The starting design was a nanobody that lay against a BrnT family toxin from a Candidatus Gottesmanbacteria bacterium, using its CDR loops and part of its framework. Every structure and binding effect described here was computed, not measured.

Target sequence: MTLKPGIVSFDWDEGNLDKSRRKHGVTPEEAESVFSDEEGFVLPDERHSDQEERQVLFGKSDRQRHLFVVFTIRDSTVRIISARGMHRKEIVKYETIKKDTDV

Starting nanobody, numbered sequentially along the chain: QVQLVESGGGLVQAGGSLRLSCTASGYAFRRQVMAWYRQAPGKERELVAAIFPAGITIYADSVKGRFTISRDNTKNTVSLQMDSLKPEDTAVYYCNAVIFGDRGVKVEDFWGQGTQVTVSS

Computed backbone of the complex, before any changes:
């Protein structure tokens, strides 16, 4: 088996690697863990340009923090733009949606 | 040890539909990104669709609007619903599970043996 171009991955470089840690105390690893939250949900980020469609993932990290993660998808790659703690209204929305999707 | 087993391939007429399934054994899908890739004769293997545990999906441009990836963690199954099939979709389709380590570095990925999809005109 070989990992070749067009395989799903996370994209990290100087522009995003430590940004959220410095601004918000969220490491790359914690931000990535939010993508494993089965109860997470995604909304479009309505205020950004057409060139790069941004989305927001609302989810809980592996440290049980409610995070608001802005990301984009390019060529099978997830690029995390920023990650921060959710505001109170966002936490309420997350917990409300979580209840509604429980079986 | 993860094993991925695909099913649901076959021969179908253009405009038709198929549903591929991939079942993992060995352990649950909790942290893996699941994906479908395909390889047509004389071409490189290409991503068709992927789905994260949080439900985020990625689709190749060539299949957007026609294919739908989904996952069922209770059955350890990922599925690909393929509608409006075209002869260009003819390929072997492979199930893939990826485990990421720190900073998106892939630790391991697993591949099924593949299932043939043939779309006749």
């Amino acid at each position: 088996m070989t990992l070749k171009p067009g395989i799903v991955s996370f994209d990290w470089d100087e522009g995003n690697l430590d940004k959220s840690r410095r601004k918000h105390g969220v490491t790359p690893e914690e931000a990535e863990s939010v993508f494993s939250d089965e109860e997470g949900f995604v909304l479009p980020d309505e205020r950004h340009s057409d060139q790069e469609e941004r989305q927001v993932l609302f989810g809980k990290s592996d440290r049980q923090r409610h995070l608001f993660v802005v990301f984009t998808i390019r060529d099978s790659t997830v690029r995390i733009i920023s990650a921060r703690g959710m505001h109170r209204k966002e936490i309420v929305k997350y917990e409300t949606i979580k209840k509604d999707t429980d079986v | 040890q993860v094993q991925l087993v695909e099913s649901g391939g076959g021969l179908v007429q253009a405009g038709g539909s198929l549903r591929l399934s991939c079942t993992a054994s060995g352990y649950a899908f909790r942290r893996q990104v699941m994906a479908w890739y395909r390889q047509a004769p004389g071409k490189e293997r290409e991503l068709v669709a992927a789905i994260f545990p949080a439900g985020i999906t990625i689709y190749a441009d060539s299949v957007k609007g026609r294919f739908t990836i989904s996952r069922d963690n209770t059955k350890n199954t990922v599925s690909l619903q393929m509608d409006s099939l075209k002869p260009e979709d003819t390929a072997v389709y492979y199930c893939n599970a990826v485990i990421f380590g720190d900073r998106g570095v892939k630790v391991e990925d697993f591949w099924g043996q593949g299932t043939q999809v043939t779309v006749s005109s």

In CDR2, F52, A54, I56 and I58 covered a hydrophobic patch that included target V8, F35, F71 and I73. CDR3 reached target V8 to F10 and the acidic E29 and E32, while R30 in CDR1 formed a salt bridge with target E38. Framework residues Y37 and L47 also met target V8. This design was the initial reference, and each design was built from and compared with the reference of the moment. Below, residues belong to the nanobody unless marked as the target's.

The first design carried A54→M + I56→W + I58→V + K106→R. A54 had shared a backbone hydrogen bond with target F35, I56 and I58 had covered the hydrophobic patch, and K106 had grazed target I7 and V8. The set was predicted to destabilize the complex strongly, leaving no reliable binding mode. Methionine and tryptophan may have overfilled the space around target F35.

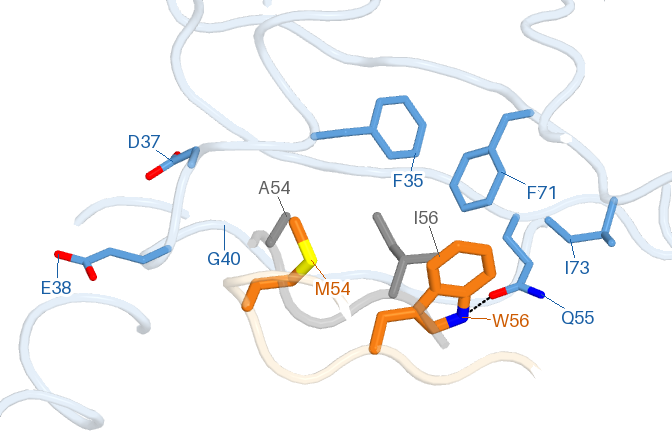
A54→M and I56→W near target F35, E38 and F71, with old side chains gray, new ones orange and target residues blue. In every panel, a dashed line is a polar contact in that particular model; the text goes by what most predictions agree on, which may be fewer bonds.

Next came R31→K + I58→F + G101→S + D109→S. I58 had rested against target I73 and S76, R31 and G101 had brushed the target, and D109 had stayed clear. Strong destabilization was predicted, and the nanobody's placement became uncertain. A rigid ring may fit poorly where isoleucine sat.

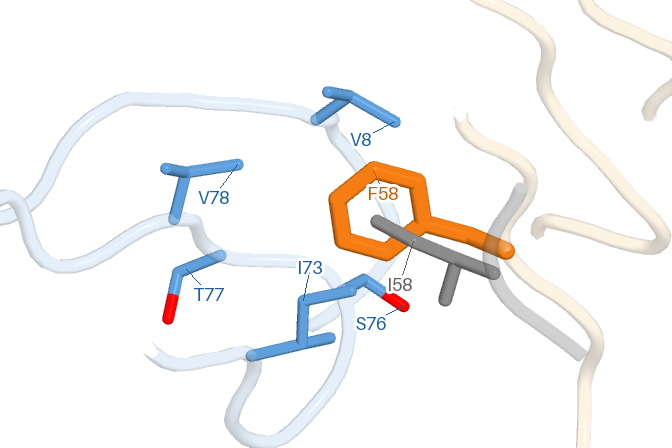
I58→F beside target I73, S76 and V78.

G101→A + D102→I + R103→T + G104→P rewrote the tip of CDR3. D102 had lain near the like charge of target E29, R103 had formed a salt bridge with it, and the backbones of R103 and G104 had hydrogen-bonded to target E32. The computed complex was far less stable and had no dependable geometry. Proline lacks an amide hydrogen, and replacing both glycines probably restricted the loop.

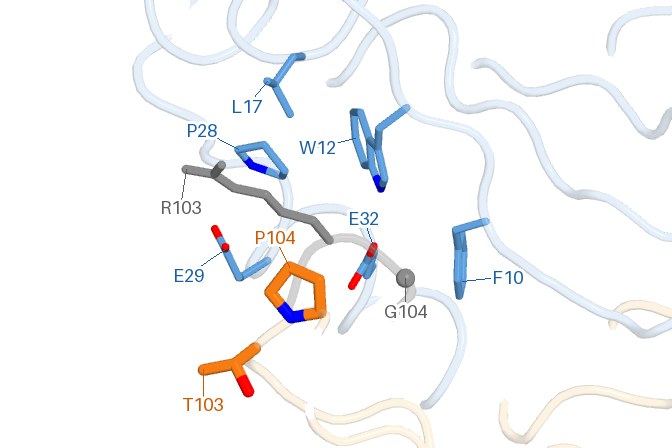
R103→T and G104→P laid onto the reference pose, near target L17, E29 and E32.

The fourth design combined I56→V + T57→L + D102→P + R103→G. I56 had contacted target F35, V42, L57 and F71, T57 had skimmed target I73, and D102 and R103 had faced target E29. These mutations were predicted to stabilize the complex, and the design became the reference. V56 still met target F35 and F71, and A54 gained contact with target L57. P102 lay against target E29, while G103 kept the backbone bond to target E32. Relief of charge repulsion and a closer CDR2 fit may have outweighed the lost salt bridge.

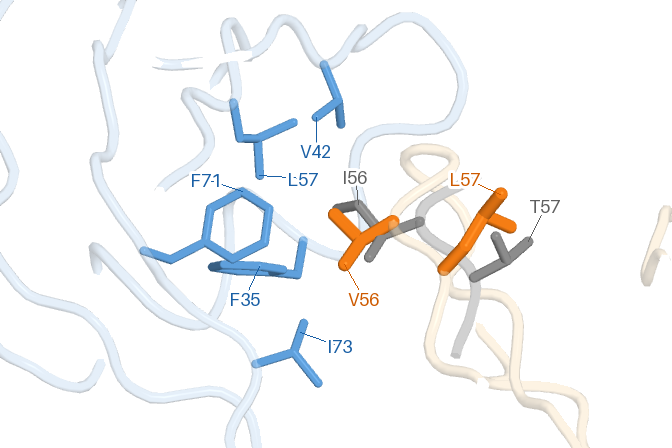
I56→V and T57→L with target F35, V42, L57, F71 and I73.

In P53→N + A54→L + L57→Y + F100→K, the replaced P53 and A54 had adjoined target S36 and F35, L57 had been peripheral, and F100 had covered target V8, S9 and F10. The prediction was a large loss of stability, with no settled pose. Lysine would put a charge on a largely nonpolar surface, and leucine might crowd target F35.

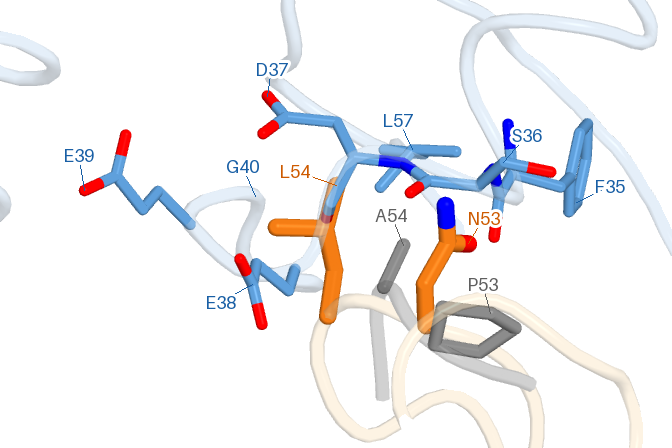
A54→L and P53→N laid onto the reference pose, near target F35, S36 and E38.

A54→N + G103→N altered two small residues whose backbones had bonded to target F35 and E32, respectively. The pair was predicted to destabilize the complex severely, and no trustworthy arrangement emerged. Either site may have lacked room for asparagine.

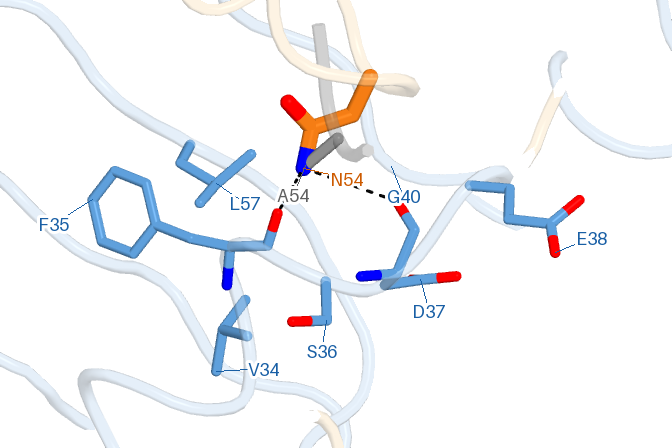
A54→N among target V34, F35, S36 and L57.

The seventh design introduced A54→Q + V56→W + F100→Y + G101→A. A54 and V56 had both touched target F35, F100 had lain over target V8 to F10, and G101 had been marginal. Predicted stability fell sharply and the docking was unresolved. Every side chain grew, so crowding was plausible.

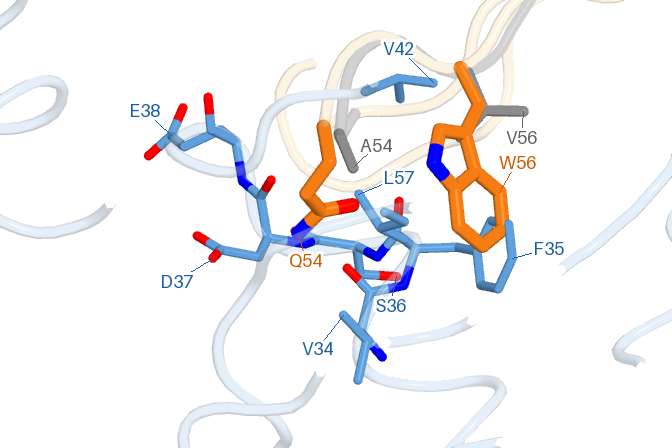
A54→Q and V56→W laid onto the reference pose, near target F35, V42 and L57.

R30→F + F52→Y + G55→T + G104→K involved the salt bridge to target E38, the ring nestled among target V8, F10, F35 and V78, and two glycines in light contact. Together they were predicted to destabilize the complex greatly, leaving its structure undefined. The salt bridge could no longer form, and tyrosine may have buried an unpaired hydroxyl.

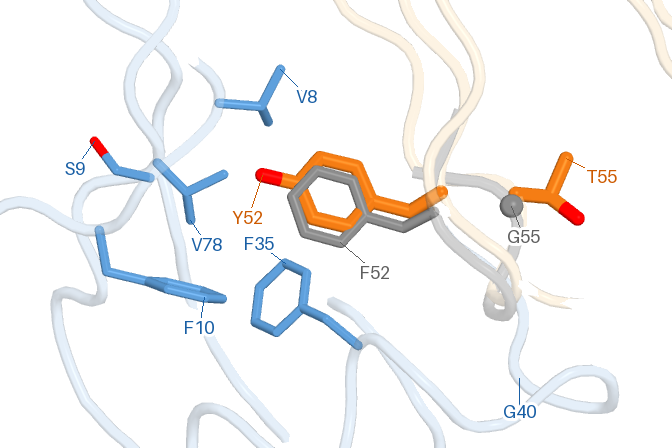
F52→Y and G55→T near target V8, F10, F35 and V78.

L57→F + G104→A changed a leucine that had just reached target I73 and a glycine that had brushed target F10 and E32. This design was predicted to destabilize the complex. F57 remained peripheral, while A104 met target F10 and bonded to target E32 through its backbone. P53 gained target E38, but F100 lost target S9. The contacts did not clearly explain the decline.

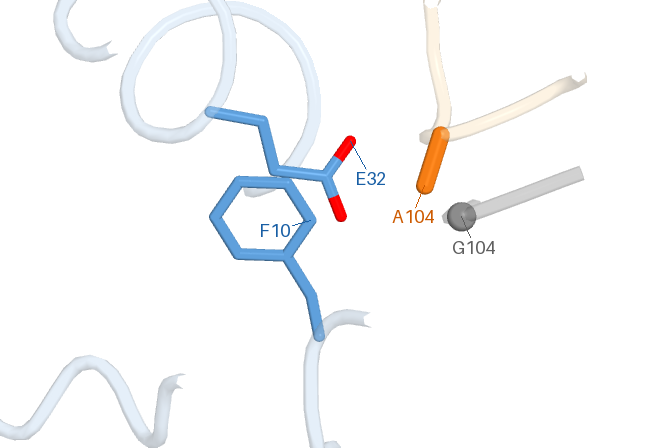
G104→A beside target F10 and E32.

The tenth design was A50→F + K106→E, at positions that had both lightly touched target V8. Marked destabilization was predicted, without a credible binding mode. The ring may have been too large for the gap, or glutamate unwelcome on this acidic face.

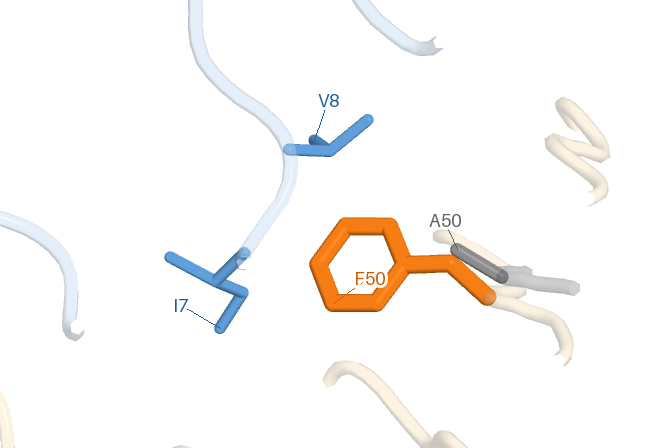
A50→F next to target I7 and V8.

A28→G + V98→F replaced residues that had made no lasting contact with the target. The pair was predicted to stabilize the complex and was carried forward in a new reference. F98 reached target V8 and G28 stayed clear, although G103 lost its bond to target E32. The ring probably helped by extending the hydrophobic interface, but it was never tested alone.

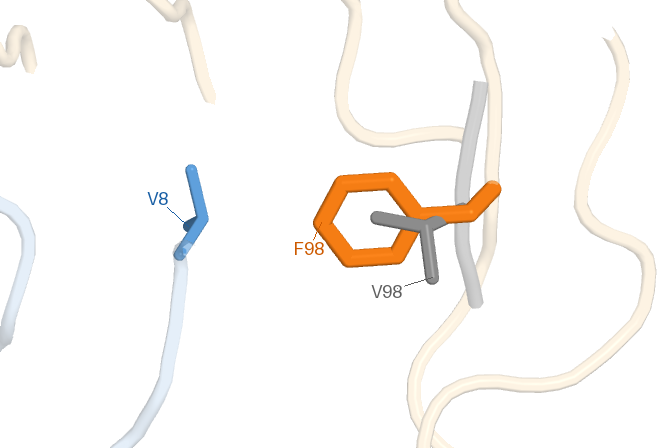
V98→F with target V8.

A54→S + V56→I + G104→R + V107→I followed. A54 and V56 had flanked target F35, G104 had skimmed target E32, and V107 had been out of contact. The modelled complex was strongly destabilized. S54 added a hydrogen bond to the backbone of target F35, I56 regained target V42 and L57, and R104 met target W12 and E32. However, residue 54 lost target L57 and F100 lost target V8. The larger side chains may have displaced better packing.

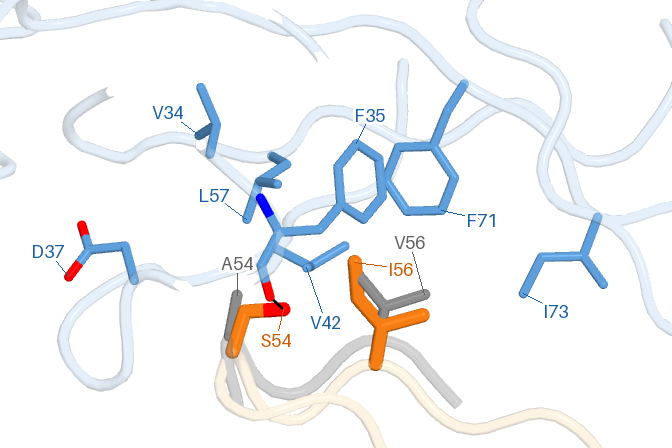
A54→S and V56→I near target F35, V42, L57 and F71.

With V56→M + K106→P, the outgoing valine had sat against target F35 and F71, and the lysine at the edge of target V8. A steep drop in stability was predicted, and the pose was unreliable. Methionine may have been too long, or proline may have distorted CDR3.

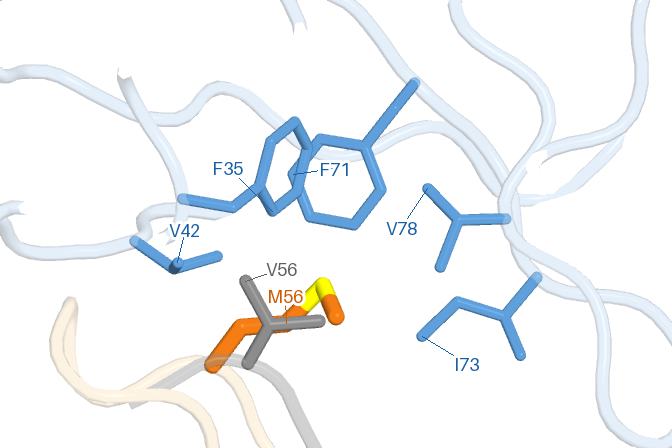
V56→M among target F35, V42, F71 and I73.

The fourteenth design carried R31→T + P53→H + V56→F + K106→Y. P53 and V56 had pressed against target S36 and F35, whereas R31 and K106 had made only glancing contact. It was predicted to destabilize the complex heavily and found no convincing placement. Aromatic rings may have overloaded the compact CDR2 loop.

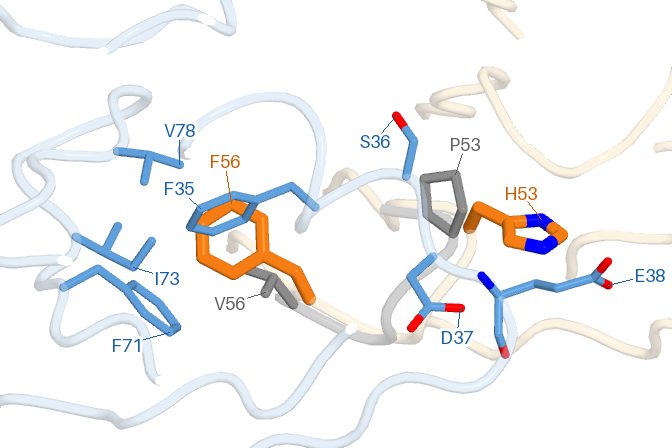
V56→F and P53→H laid onto the reference pose, near target F35, S36 and F71.

In R30→K + F52→L + L57→Y + G104→R, R30 had paired with target E38, F52 had spanned target V8, F35 and V78, and the other two had been marginal. The calculations indicated strong destabilization and an ill-defined complex. Although lysine kept the charge, leucine may have underfilled the aromatic site.

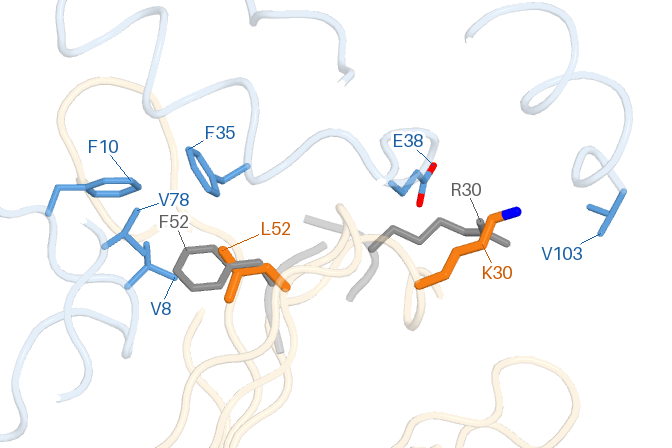
F52→L and R30→K near target V8, F35, E38 and V78.

I99→T + K106→R + E108→N + D109→E changed CDR3 positions of which only K106 had reached the target, faintly, at its V8. Stabilization was predicted, and this design became the reference. R106 lay along target I7 and hydrogen-bonded to the backbone of target V8, while the others stayed clear. Arginine's long, donor-rich side chain was the likeliest contributor, suggesting that its companions had caused the loss in the first design.

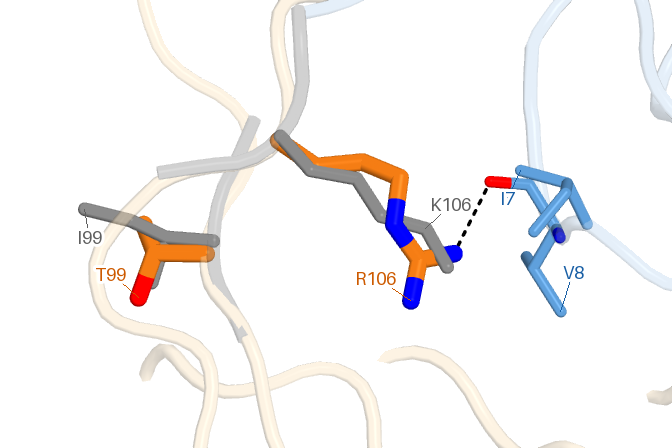
K106→R and I99→T with target I7 and V8.

F52→V + I58→R replaced the ring contacting target V8, F35 and V78 and the isoleucine against target I73 and S76. The pair was predicted to destabilize the complex strongly, with no clear pose. Valine probably left a cavity, and arginine brought charge to the hydrophobic patch.

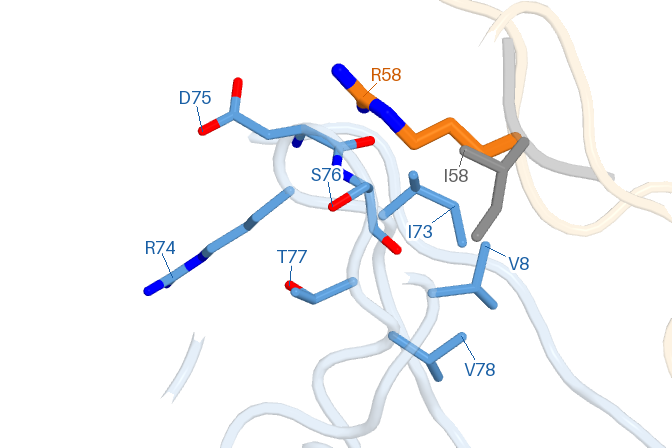
I58→R laid onto the reference pose, near target I73, D75 and S76.

The best design overall was the sixteenth, which held A28→G + I56→V + T57→L + V98→F + I99→T + D102→P + R103→G + K106→R + E108→N + D109→E. Its interface was modelled with confidence, and its complex was predicted to be far more stable than the starting one.

Final nanobody: QVQLVESGGGLVQAGGSLRLSCTASGYGFRRQVMAWYRQAPGKERELVAAIFPAGVLIYADSVKGRFTISRDNTKNTVSLQMDSLKPEDTAVYYCNAFTFGPGGVRVNEFWGQGTQVTVSS

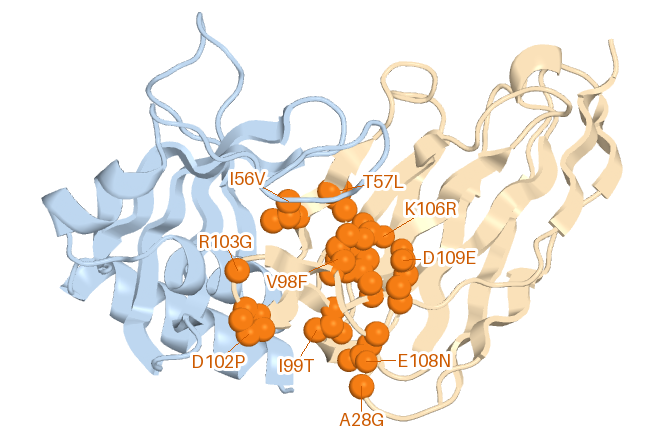
The final complex, with the target pale blue, the nanobody pale orange and side chains that differ from the start as orange spheres.

The predictions favored a close hydrophobic fit around target V8 and F35: phenylalanine at 52, 98 and 100, proline at 53, alanine at 54, and compact branched side chains at 56 and 58. Polar contacts framed this core, with R30 paired to target E38, R106 and framework Y37 bonded to the target's backbone, and the G104 backbone bonded to target E32.

They disfavored designs with anything larger than alanine at 54, long or aromatic side chains at 56, charge in the hydrophobic patch, or a replacement for F52 or G104. Removing the acid beside target E29 also accompanied a predicted gain. Because mutations always came in groups, these preferences were inferred from patterns across designs.